# Nanobody design against a DUF1425 domain-containing protein

Target, a DUF1425 domain-containing protein from unclassified candidate division Zixibacteria: MIFITFILNSACMFTATQVKRTPIELTHPVVYKELSLKPQVGVLKTEDDIVNGLLQAKVILKNMVNWTVNCEVKVKFRDKDGFDLEDPWGWFPLTLESSELKTFTRIAPSPEAVNYTVIIQKASIDR

Starting nanobody, numbered sequentially along the chain: EVQLVESGGGVVQPGGSLRLSCVASRIPISLIQMAWYRQTPGNQRDWLATISSIGKASYADSVKGRFTVSRDNAKNTVYLQMNSLRPEDTALYYCRDFYFDYWGQGTLVTVSS

Folding the sequences together gives this model.
């Protein structure tokens, strides 16, 4: 009984969930074209996967304000030397209602991709 | 607005050197790939050099060994050091942002005796 409280240091229930997330979030920069978007649209986390030998970026975005935010999102995949790979899709328009969470997903254009940057800008009508 | 402003162009004799600067505003170049291009009248823009998001450089064969791309993150500036300049290097030189697809207005380099 006493060991359960002390063995909460055996954070085995928390350790497993924390280990999976830390390294990946630190390697995926987020760049805003308009710095005014940064307090409005947050990237809460990114999750990487391999789909048919290609890197998949799963980006979880949140509207951090209490009004609707319209933005455009892109993922720029990079090779091991940090050079950009061409993205055939371009900008994806995204509408976030108050406090909404949305997942944005992109698959790399080629197997050379090992990393990416999330890029966010104002919706075209707001530019 | 995001702006890219090139400078450092001018008139120089063959064999001379110039350093071009590209100052970026409202976009942090420390996290993005940047490149230099040049254009002669009547032709498309030619790629010259790219600096990757982690500082690795790649060059077109026509300028390899003569040109060096670099950046100064504290000044939000990308440089193109051009040595051993030739008359065929006469062109309008542009920097390019690959994340938001911005170009500068260009800086003119003239190599003539």
């Amino acid at each position: 009984m006493i060991f359960i409280t002390f063995i909460l240091n055996s954070a085995c229930m928390f350790t497993a969930t924390q280990v999976k997330r830390t390294p990946i979030e630190l390697t995926h920069p987020v760049v805003y074209k308009e710095l005014s978007l940064k307090p409005q649209v947050g990237v809460l986390k990114t999750e990487d996967d391999i789909v048919n030998g290609l890197l998949q970026a799963k980006v979880i975005l949140k509207n951090m304000v209490n009004w609707t935010v319209n933005c455009e999102v892109k993922v720029k995949f990079r090779d091991k030397d940090g050079f950009d790979l061409e993205d055939p899709w371009g900008w994806f328009p995204l509408t976030l209602e108050s406090s909404e969470l949305k997942t944005f997903t992109r698959i790399a254009p080629s197997p050379e991709a090992v990393n990416y940057t999330v890029i966010i800008q104002k919706a075209s009508i707001d530019r | 607005e995001v702006q890219l402003v090139e400078s450092g162009g001018g008139v120089v004799q063959p064999g001379g050197s110039l350093r071009l600067s590209c100052v970026a505003s409202r976009i942090p170049i420390s996290l993005i790939q940047m490149a230099w291009y040049r254009q002669t009248p009547g032709n498309q823009r030619d790629w010259l050099a790219t600096i990757s998001s982690i500082g690795k450089a790649s060059y077109a064969d026509s300028v390899k060994g003569r040109f060096t791309v670099s950046r100064d993150n504290a000044k939000n500036t990308v440089y193109l050091q051009m040595n051993s300049l030739r008359p065929e290097d006469t062109a309008l030189y542009y920097c390019r942002d690959f994340y938001f697809d911005y170009w500068g207005q260009g800086t003119l380099v003239t190599v003539s005796s």

All structures here are computed, and whether a mutation strengthens, weakens or preserves binding is a prediction rather than a measurement.

## Design 1: R26G + L31I + Q33E + Y99E

Predicted affinity decreases sharply with R26G + L31I + Q33E + Y99E, relative to the starting nanobody, which remains the parent. No reliable pose emerges, so only the old contacts can guide us. In the parent, binder Q33 hydrogen-bonds to the backbone of target D84, and binder Y99 lies against target K76, T117 and I119. The glutamates would put negative charge beside an aspartate and an isoleucine, plausibly a poor match in both places. Binder R26 and L31 have little or no target contact.

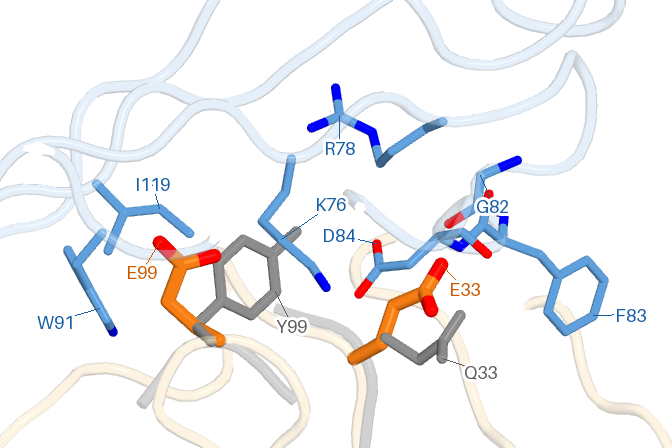
Y99E and Q33E overlaid on the parent's pose near target K76, F83, D84 and I119, with old side chains gray, new ones orange and target residues blue. Throughout, dashed lines are the polar contacts of just the one model drawn; the discussion ignores those that don't recur across predictions.

## Design 2: R26T + K56Q + S58I + Y102H

With R26T + K56Q + S58I + Y102H, the nanobody is predicted to bind much more weakly than the parent. In CDR2, Q56 and I58 still touch target F83, but neutral glutamine cannot keep the salt bridge to target D81. In CDR3, H102 loses the tyrosine's contact with target K33, while binder position 26 stays off the interface. The pose shifts, and binder F98 loses its backbone hydrogen bond to target K76. These losses may add up, but their shares cannot be separated.

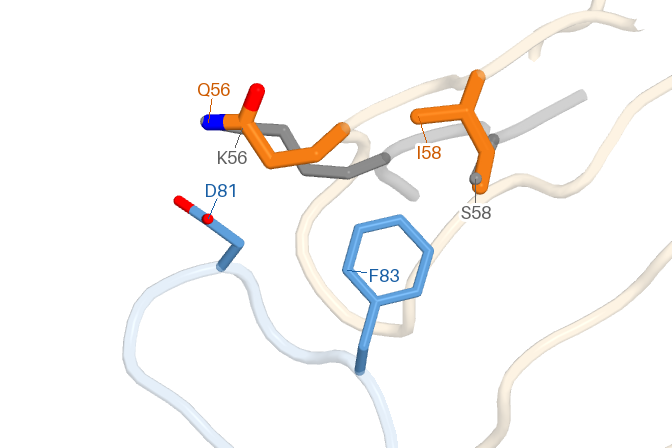
K56Q and S58I beside target D81 and F83.

## Design 3: S52D + S58N

Given S52D + S58N, computed binding drops steeply, and the complex cannot be modelled with confidence. In the parent, binder S52 hydrogen-bonds to the backbone of target D81 and nestles against G82 and F83; binder S58 also touches F83. An aspartate at 52 would replace a hydrogen-bond donor with negative charge beside an acidic loop, a likely problem, although S58N may contribute.

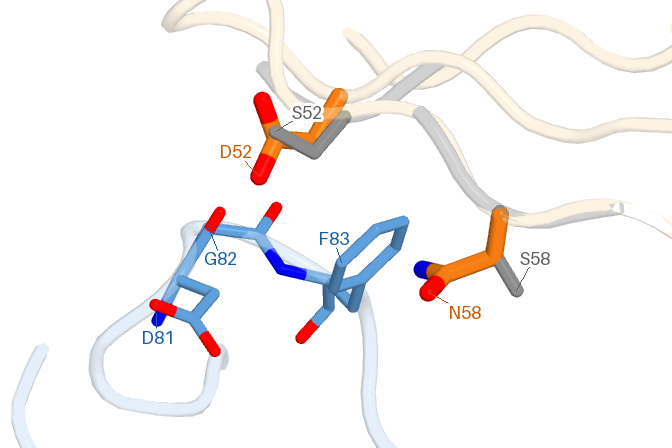
S52D and S58N overlaid on the parent's pose beside target D81, G82 and F83.

## Design 4: S53V + Y99V

Once S53V + Y99V is introduced, the nanobody is expected to grip the target more tightly, and this design becomes the parent. Binder V53 trades the serine's side-chain hydrogen bonding for packing against target R78 and G82, while keeping the backbone-to-backbone bond with G82. Binder V99 gives up the tyrosine's contacts with target K76 and T117, retains I119 and gains a backbone hydrogen bond to target K74. Compact nonpolar side chains may fit one or both sites better. The gain comes despite loss of the salt bridge from binder K56 to target D81.

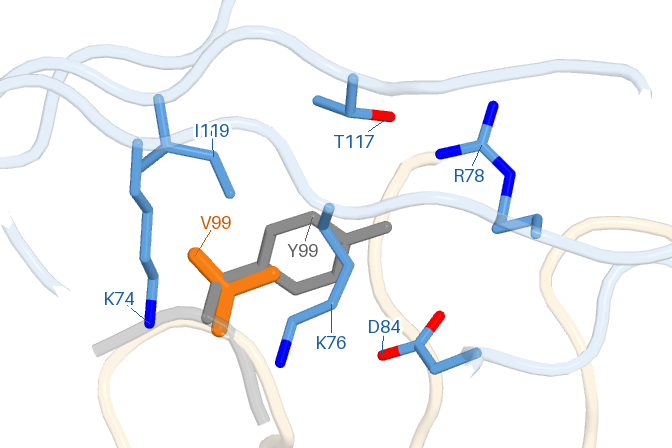
Y99V among target K74, K76, T117 and I119.

## Design 5: L31Y

Predicted affinity is maintained after L31Y, and the parent is kept. In CDR1, tyrosine rests against target P29 and V31 just as leucine does. The larger ring finds no new partner, which may explain why it brings no advantage.

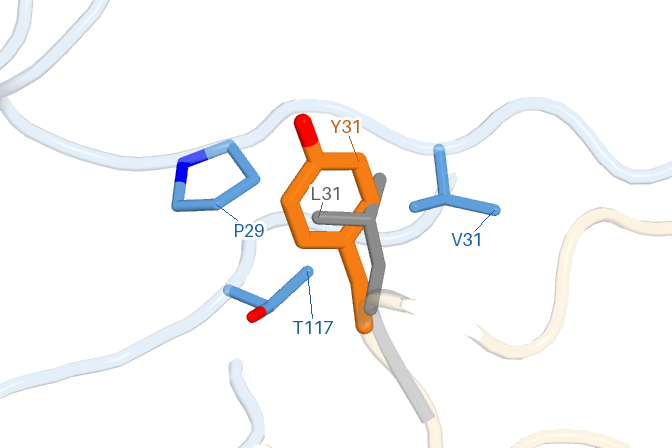
L31Y beside target P29, V31 and T117.

## Design 6: L31S

The L31S variant is predicted to bind about as strongly as the parent, which again stays. Serine keeps the contact with target P29, loses target V31 and forms a backbone hydrogen bond to target R78. Since both a small polar residue and a large aromatic one are tolerated, side-chain packing at binder position 31 probably contributes little.

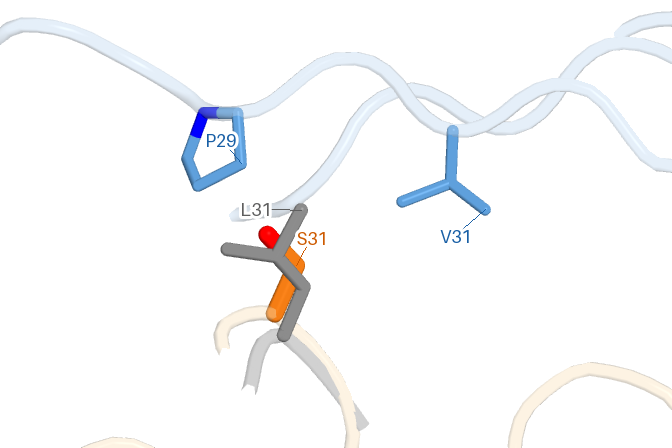
L31S beside target P29 and V31.

## Design 7: I32S

Given I32S, modelled binding rises, and this design becomes the parent. Binder I32 has no stable target contact, and serine only grazes target R78, so direct contact hardly explains the gain. The larger changes lie in CDR3: V99 now reaches target V31 and K76, and D101 forms a salt bridge with target K33. Meanwhile, binder Q33 loses contact with target F83. Removing bulk from CDR1 may let the neighbouring loops settle more favorably.

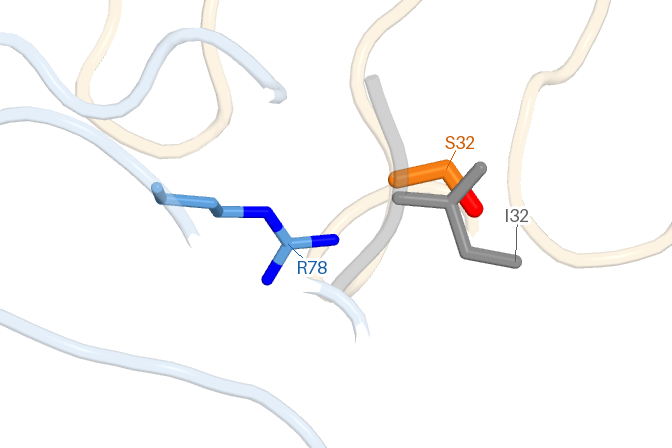
I32S near target R78.

## Design 8: I54Y + K56D

Once I54Y + K56D is made, the predicted grip is looser than the parent's. Binder Y54 extends the isoleucine's contact with target D81 to K80 and G82, but binder D56 now places a negative charge close to D81. Repulsion plausibly outweighs the added packing. The binder also loses the contacts of S58 with target F83 and V99 with target K76, along with the D101 salt bridge, although its F100 and Y102 gain contacts.

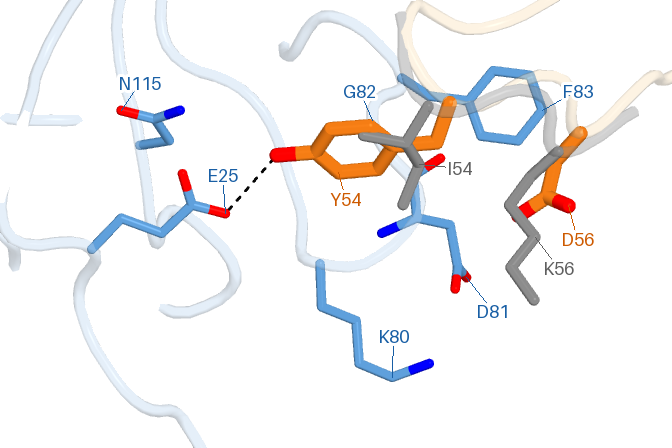
I54Y and K56D beside target K80, D81, G82 and F83.

## Design 9: Q33M + A57V

Predicted affinity falls far below the parent's after Q33M + A57V. Binder M33 touches target F83 and D84, but lacks the amide that hydrogen-bonds to the D84 backbone. Binder position 57 only brushes F83, whether alanine or valine. The pose moves, separating binder V99 from target V31 and K76 and breaking the D101 salt bridge. The glutamine's bond may help hold the nanobody in register, though A57V cannot be excluded as a cause.

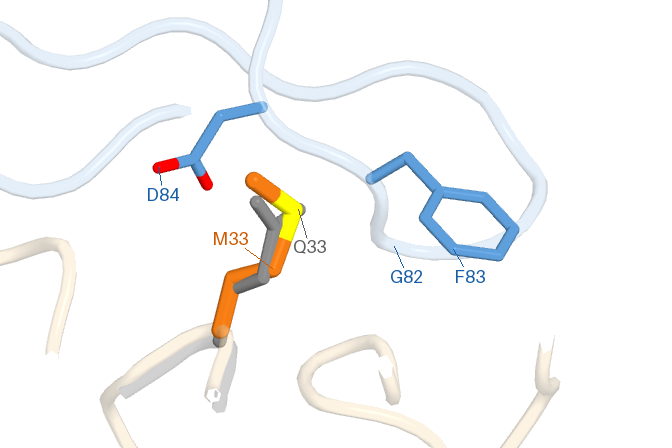
Q33M beside target G82, F83 and D84.

## Design 10: V99G + F100L

With V99G + F100L, the nanobody is computed to bind far more weakly than the parent. Binder V99 covers target V31, K76 and I119, whereas glycine scarcely reaches I119. Binder L100 keeps the phenylalanine's contacts with target V31 and K33 and adds a backbone hydrogen bond to K33, but the D101 salt bridge disappears. Both mutations remove nonpolar surface from CDR3, and glycine may also make the loop more flexible.

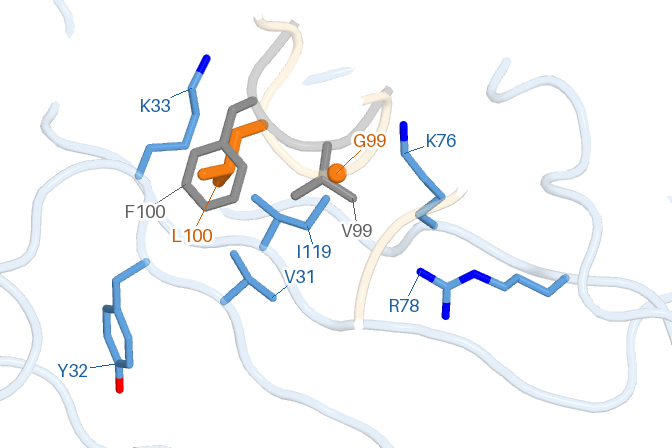
V99G and F100L facing target V31, K33, K76 and I119.

## Design 11: T50V + F98K

Given T50V + F98K, predicted binding drops markedly. Binder V50 touches target F83 as threonine does. Binder K98, however, loses the backbone hydrogen bond to target K76 and only skims K76 and D84, forming no salt bridge with the aspartate. Binder V99 also leaves target V31 and K76, and binder L31 loses its backbone bond to target R78. A disturbed CDR3 is a plausible cause.

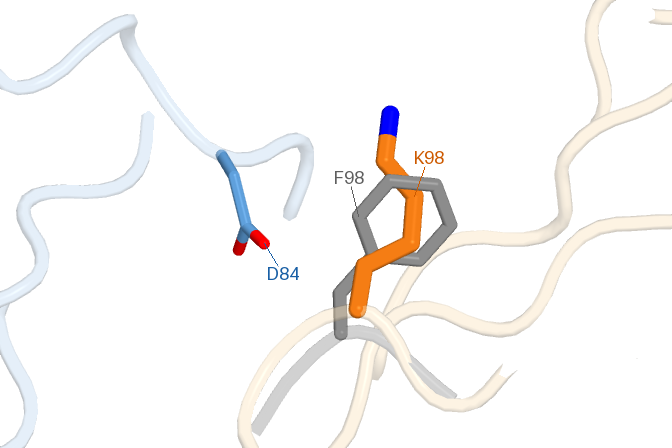
F98K near target D84.

## Design 12: F98L

Once F98L is made, the nanobody is expected to hold the target much more loosely than the parent does. The backbone hydrogen bond to target K76 again disappears, and leucine makes only marginal contact with target D84. Binder V99 and D101 lose contacts, while binder Q33, F100 and Y102 gain some. This single mutation shows that hydrophobicity alone is insufficient at position 98. Because the lost bond belongs to the backbone, the ring probably acts indirectly, by supporting the shape of CDR3.

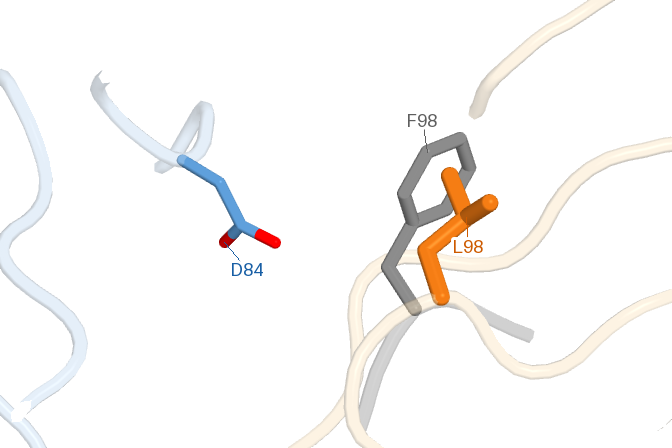
F98L near target D84.

## Design 13: L31E + Q33V + V53I + D101Y

Computed affinity decreases greatly with L31E + Q33V + V53I + D101Y. Binder I53 preserves the valine's contacts, and binder E31 still touches target P29 and V31, though without the backbone bond to R78. Binder V33 cannot form the glutamine's hydrogen bond to target D84, and binder Y101 exchanges the salt bridge with target K33 for a glancing contact with K76. The pose shifts, as in design 9, again suggesting a positioning role for binder Q33 without isolating it.

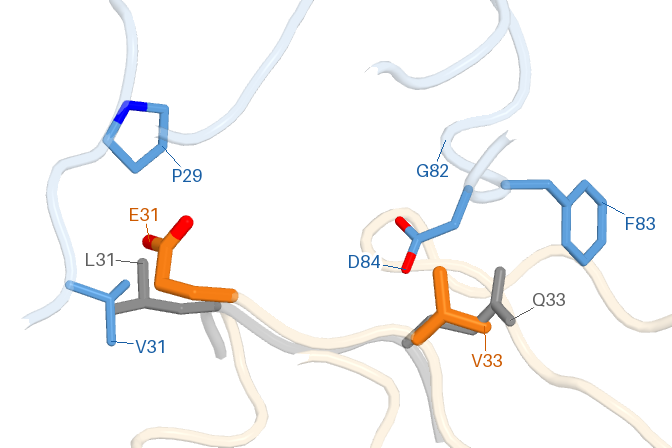
L31E and Q33V beside target P29, V31, F83 and D84.

## Design 14: L31Y + K56R + S58K + V99L

With L31Y + K56R + S58K + V99L, the nanobody is predicted to bind more strongly and becomes the new parent. Binder R56 restores a salt bridge to target D81, and binder K58 keeps the contact with F83 while adding positive charge near this acidic loop. Binder L99 covers target V31 and I119 but leaves K76. Next door, binder F100 gains target Y32 and I119, and binder Y102 touches K33, although the D101 salt bridge is lost.

Binder Y31 keeps the leucine's contacts and made no difference alone in design 5. Better charge matching and CDR3 packing are therefore the likelier sources of the gain.

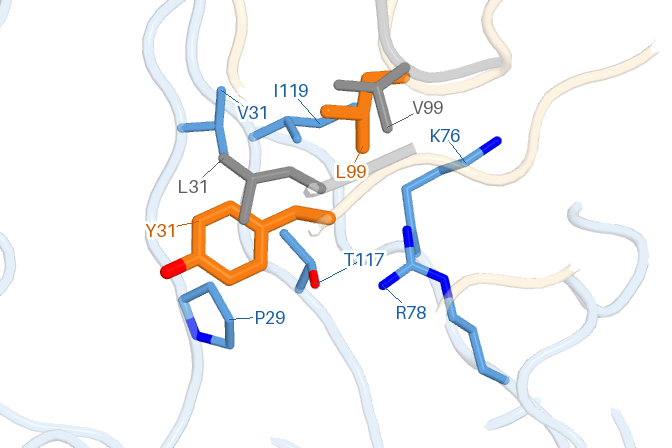
V99L and L31Y among target P29, V31, R78 and I119.

## Design 15: Q33G + S52Y + I54P + F100I

Given Q33G + S52Y + I54P + F100I, predicted binding plunges, and no dependable pose is found. In the parent, binder Q33 and S52 hydrogen-bond to the backbone of target D84 and D81, binder I54 touches D81, and binder F100 spans target V31, Y32, K33, W91 and I119. Glycine removes the amide, tyrosine may crowd the serine's site, proline constrains CDR2, and isoleucine offers less surface than a ring. Any of these could be costly.

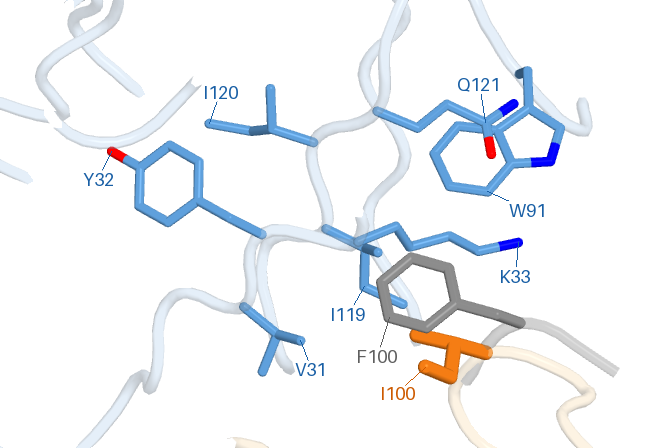
F100I beside target V31, Y32, K33, W91 and I119.

## Design 16: Y31R + F100D

Once Y31R + F100D is introduced, the modelled grip is far looser than the parent's. Binder R31 retains the tyrosine's contacts. Binder D100 forms a salt bridge with target K33 but abandons V31, Y32, W91 and I119, and binder Y102 loses its contact with K33. Given the tolerance of position 31, the likely explanation is that a charge pair cannot replace the ring's broad hydrophobic packing.

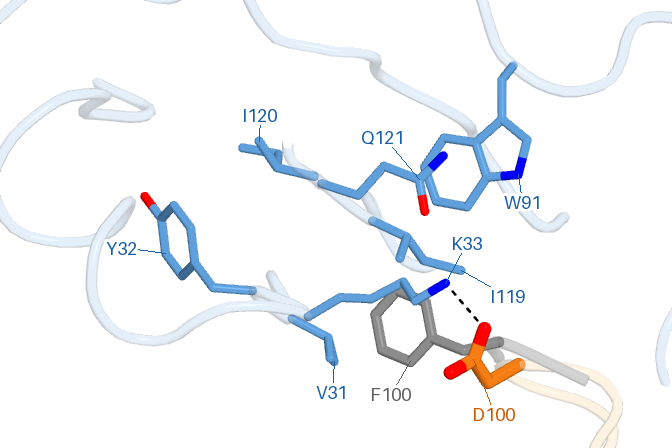
F100D beside target V31, Y32, K33, W91 and I119.

## Design 17: Y31K + Y102A

Predicted affinity is preserved after Y31K + Y102A, and the parent is retained. Binder K31 keeps target P29 and the backbone bond to R78 but loses V31. Binder A102 no longer reaches target K33, while binder D101 gains a salt bridge with target K74. Either the lost contacts matter little or the new one offsets them.

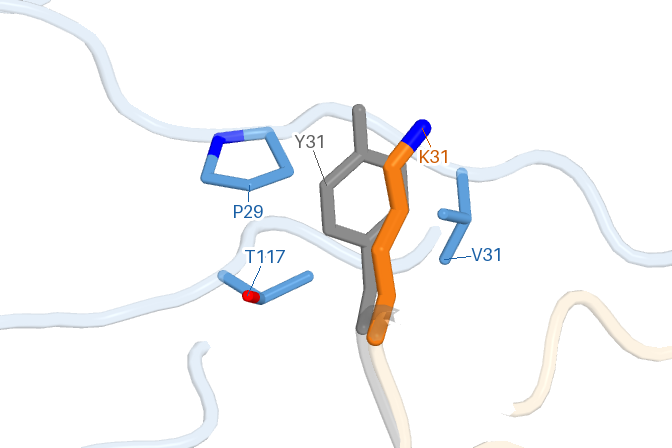
Y31K beside target P29, V31 and T117.

## What the predictions favor for this target

The best nanobody is design 14, predicted to bind far more strongly than the start. It carries L31Y + I32S + S53V + K56R + S58K + Y99L.

Final sequence: EVQLVESGGGVVQPGGSLRLSCVASRIPISYSQMAWYRQTPGNQRDWLATISVIGRAKYADSVKGRFTVSRDNAKNTVYLQMNSLRPEDTALYYCRDFLFDYWGQGTLVTVSS

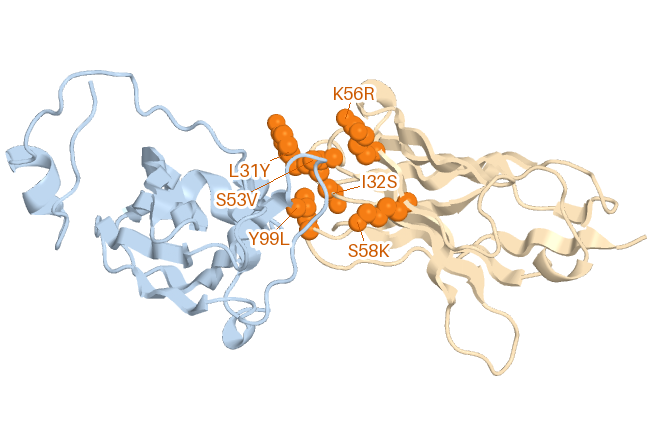
The final complex, with the target pale blue, the binder pale orange and side chains that differ from the start as orange spheres.

Against the target's hydrophobic patch around V31, Y32, W91 and I119, the predictions favor phenylalanine at binder position 100 and an aliphatic residue, leucine or valine, at 99. Binder F98 should stay, since even leucine there is predicted to weaken binding greatly.

Along the target's acidic loop from D81 to D84, they favor binder Q33 and S52 as hydrogen-bonding partners for the backbone, valine at 53 against target R78 and G82, and basic residues at 56 and 58. Binder T50 and I54 complete this surface. Most of these preferences, like those at 99 and 100, are inferred from combined mutations.

Away from these main contacts, serine is favored over isoleucine at binder position 32. Position 31 accepts varied side chains, and Y102 appears replaceable, at least alongside Y31K.

The predictions argue against acidic binder residues facing the acidic loop, against replacing Q33 or S52, and against stripping nonpolar bulk from positions 98 to 100, even in exchange for a salt bridge.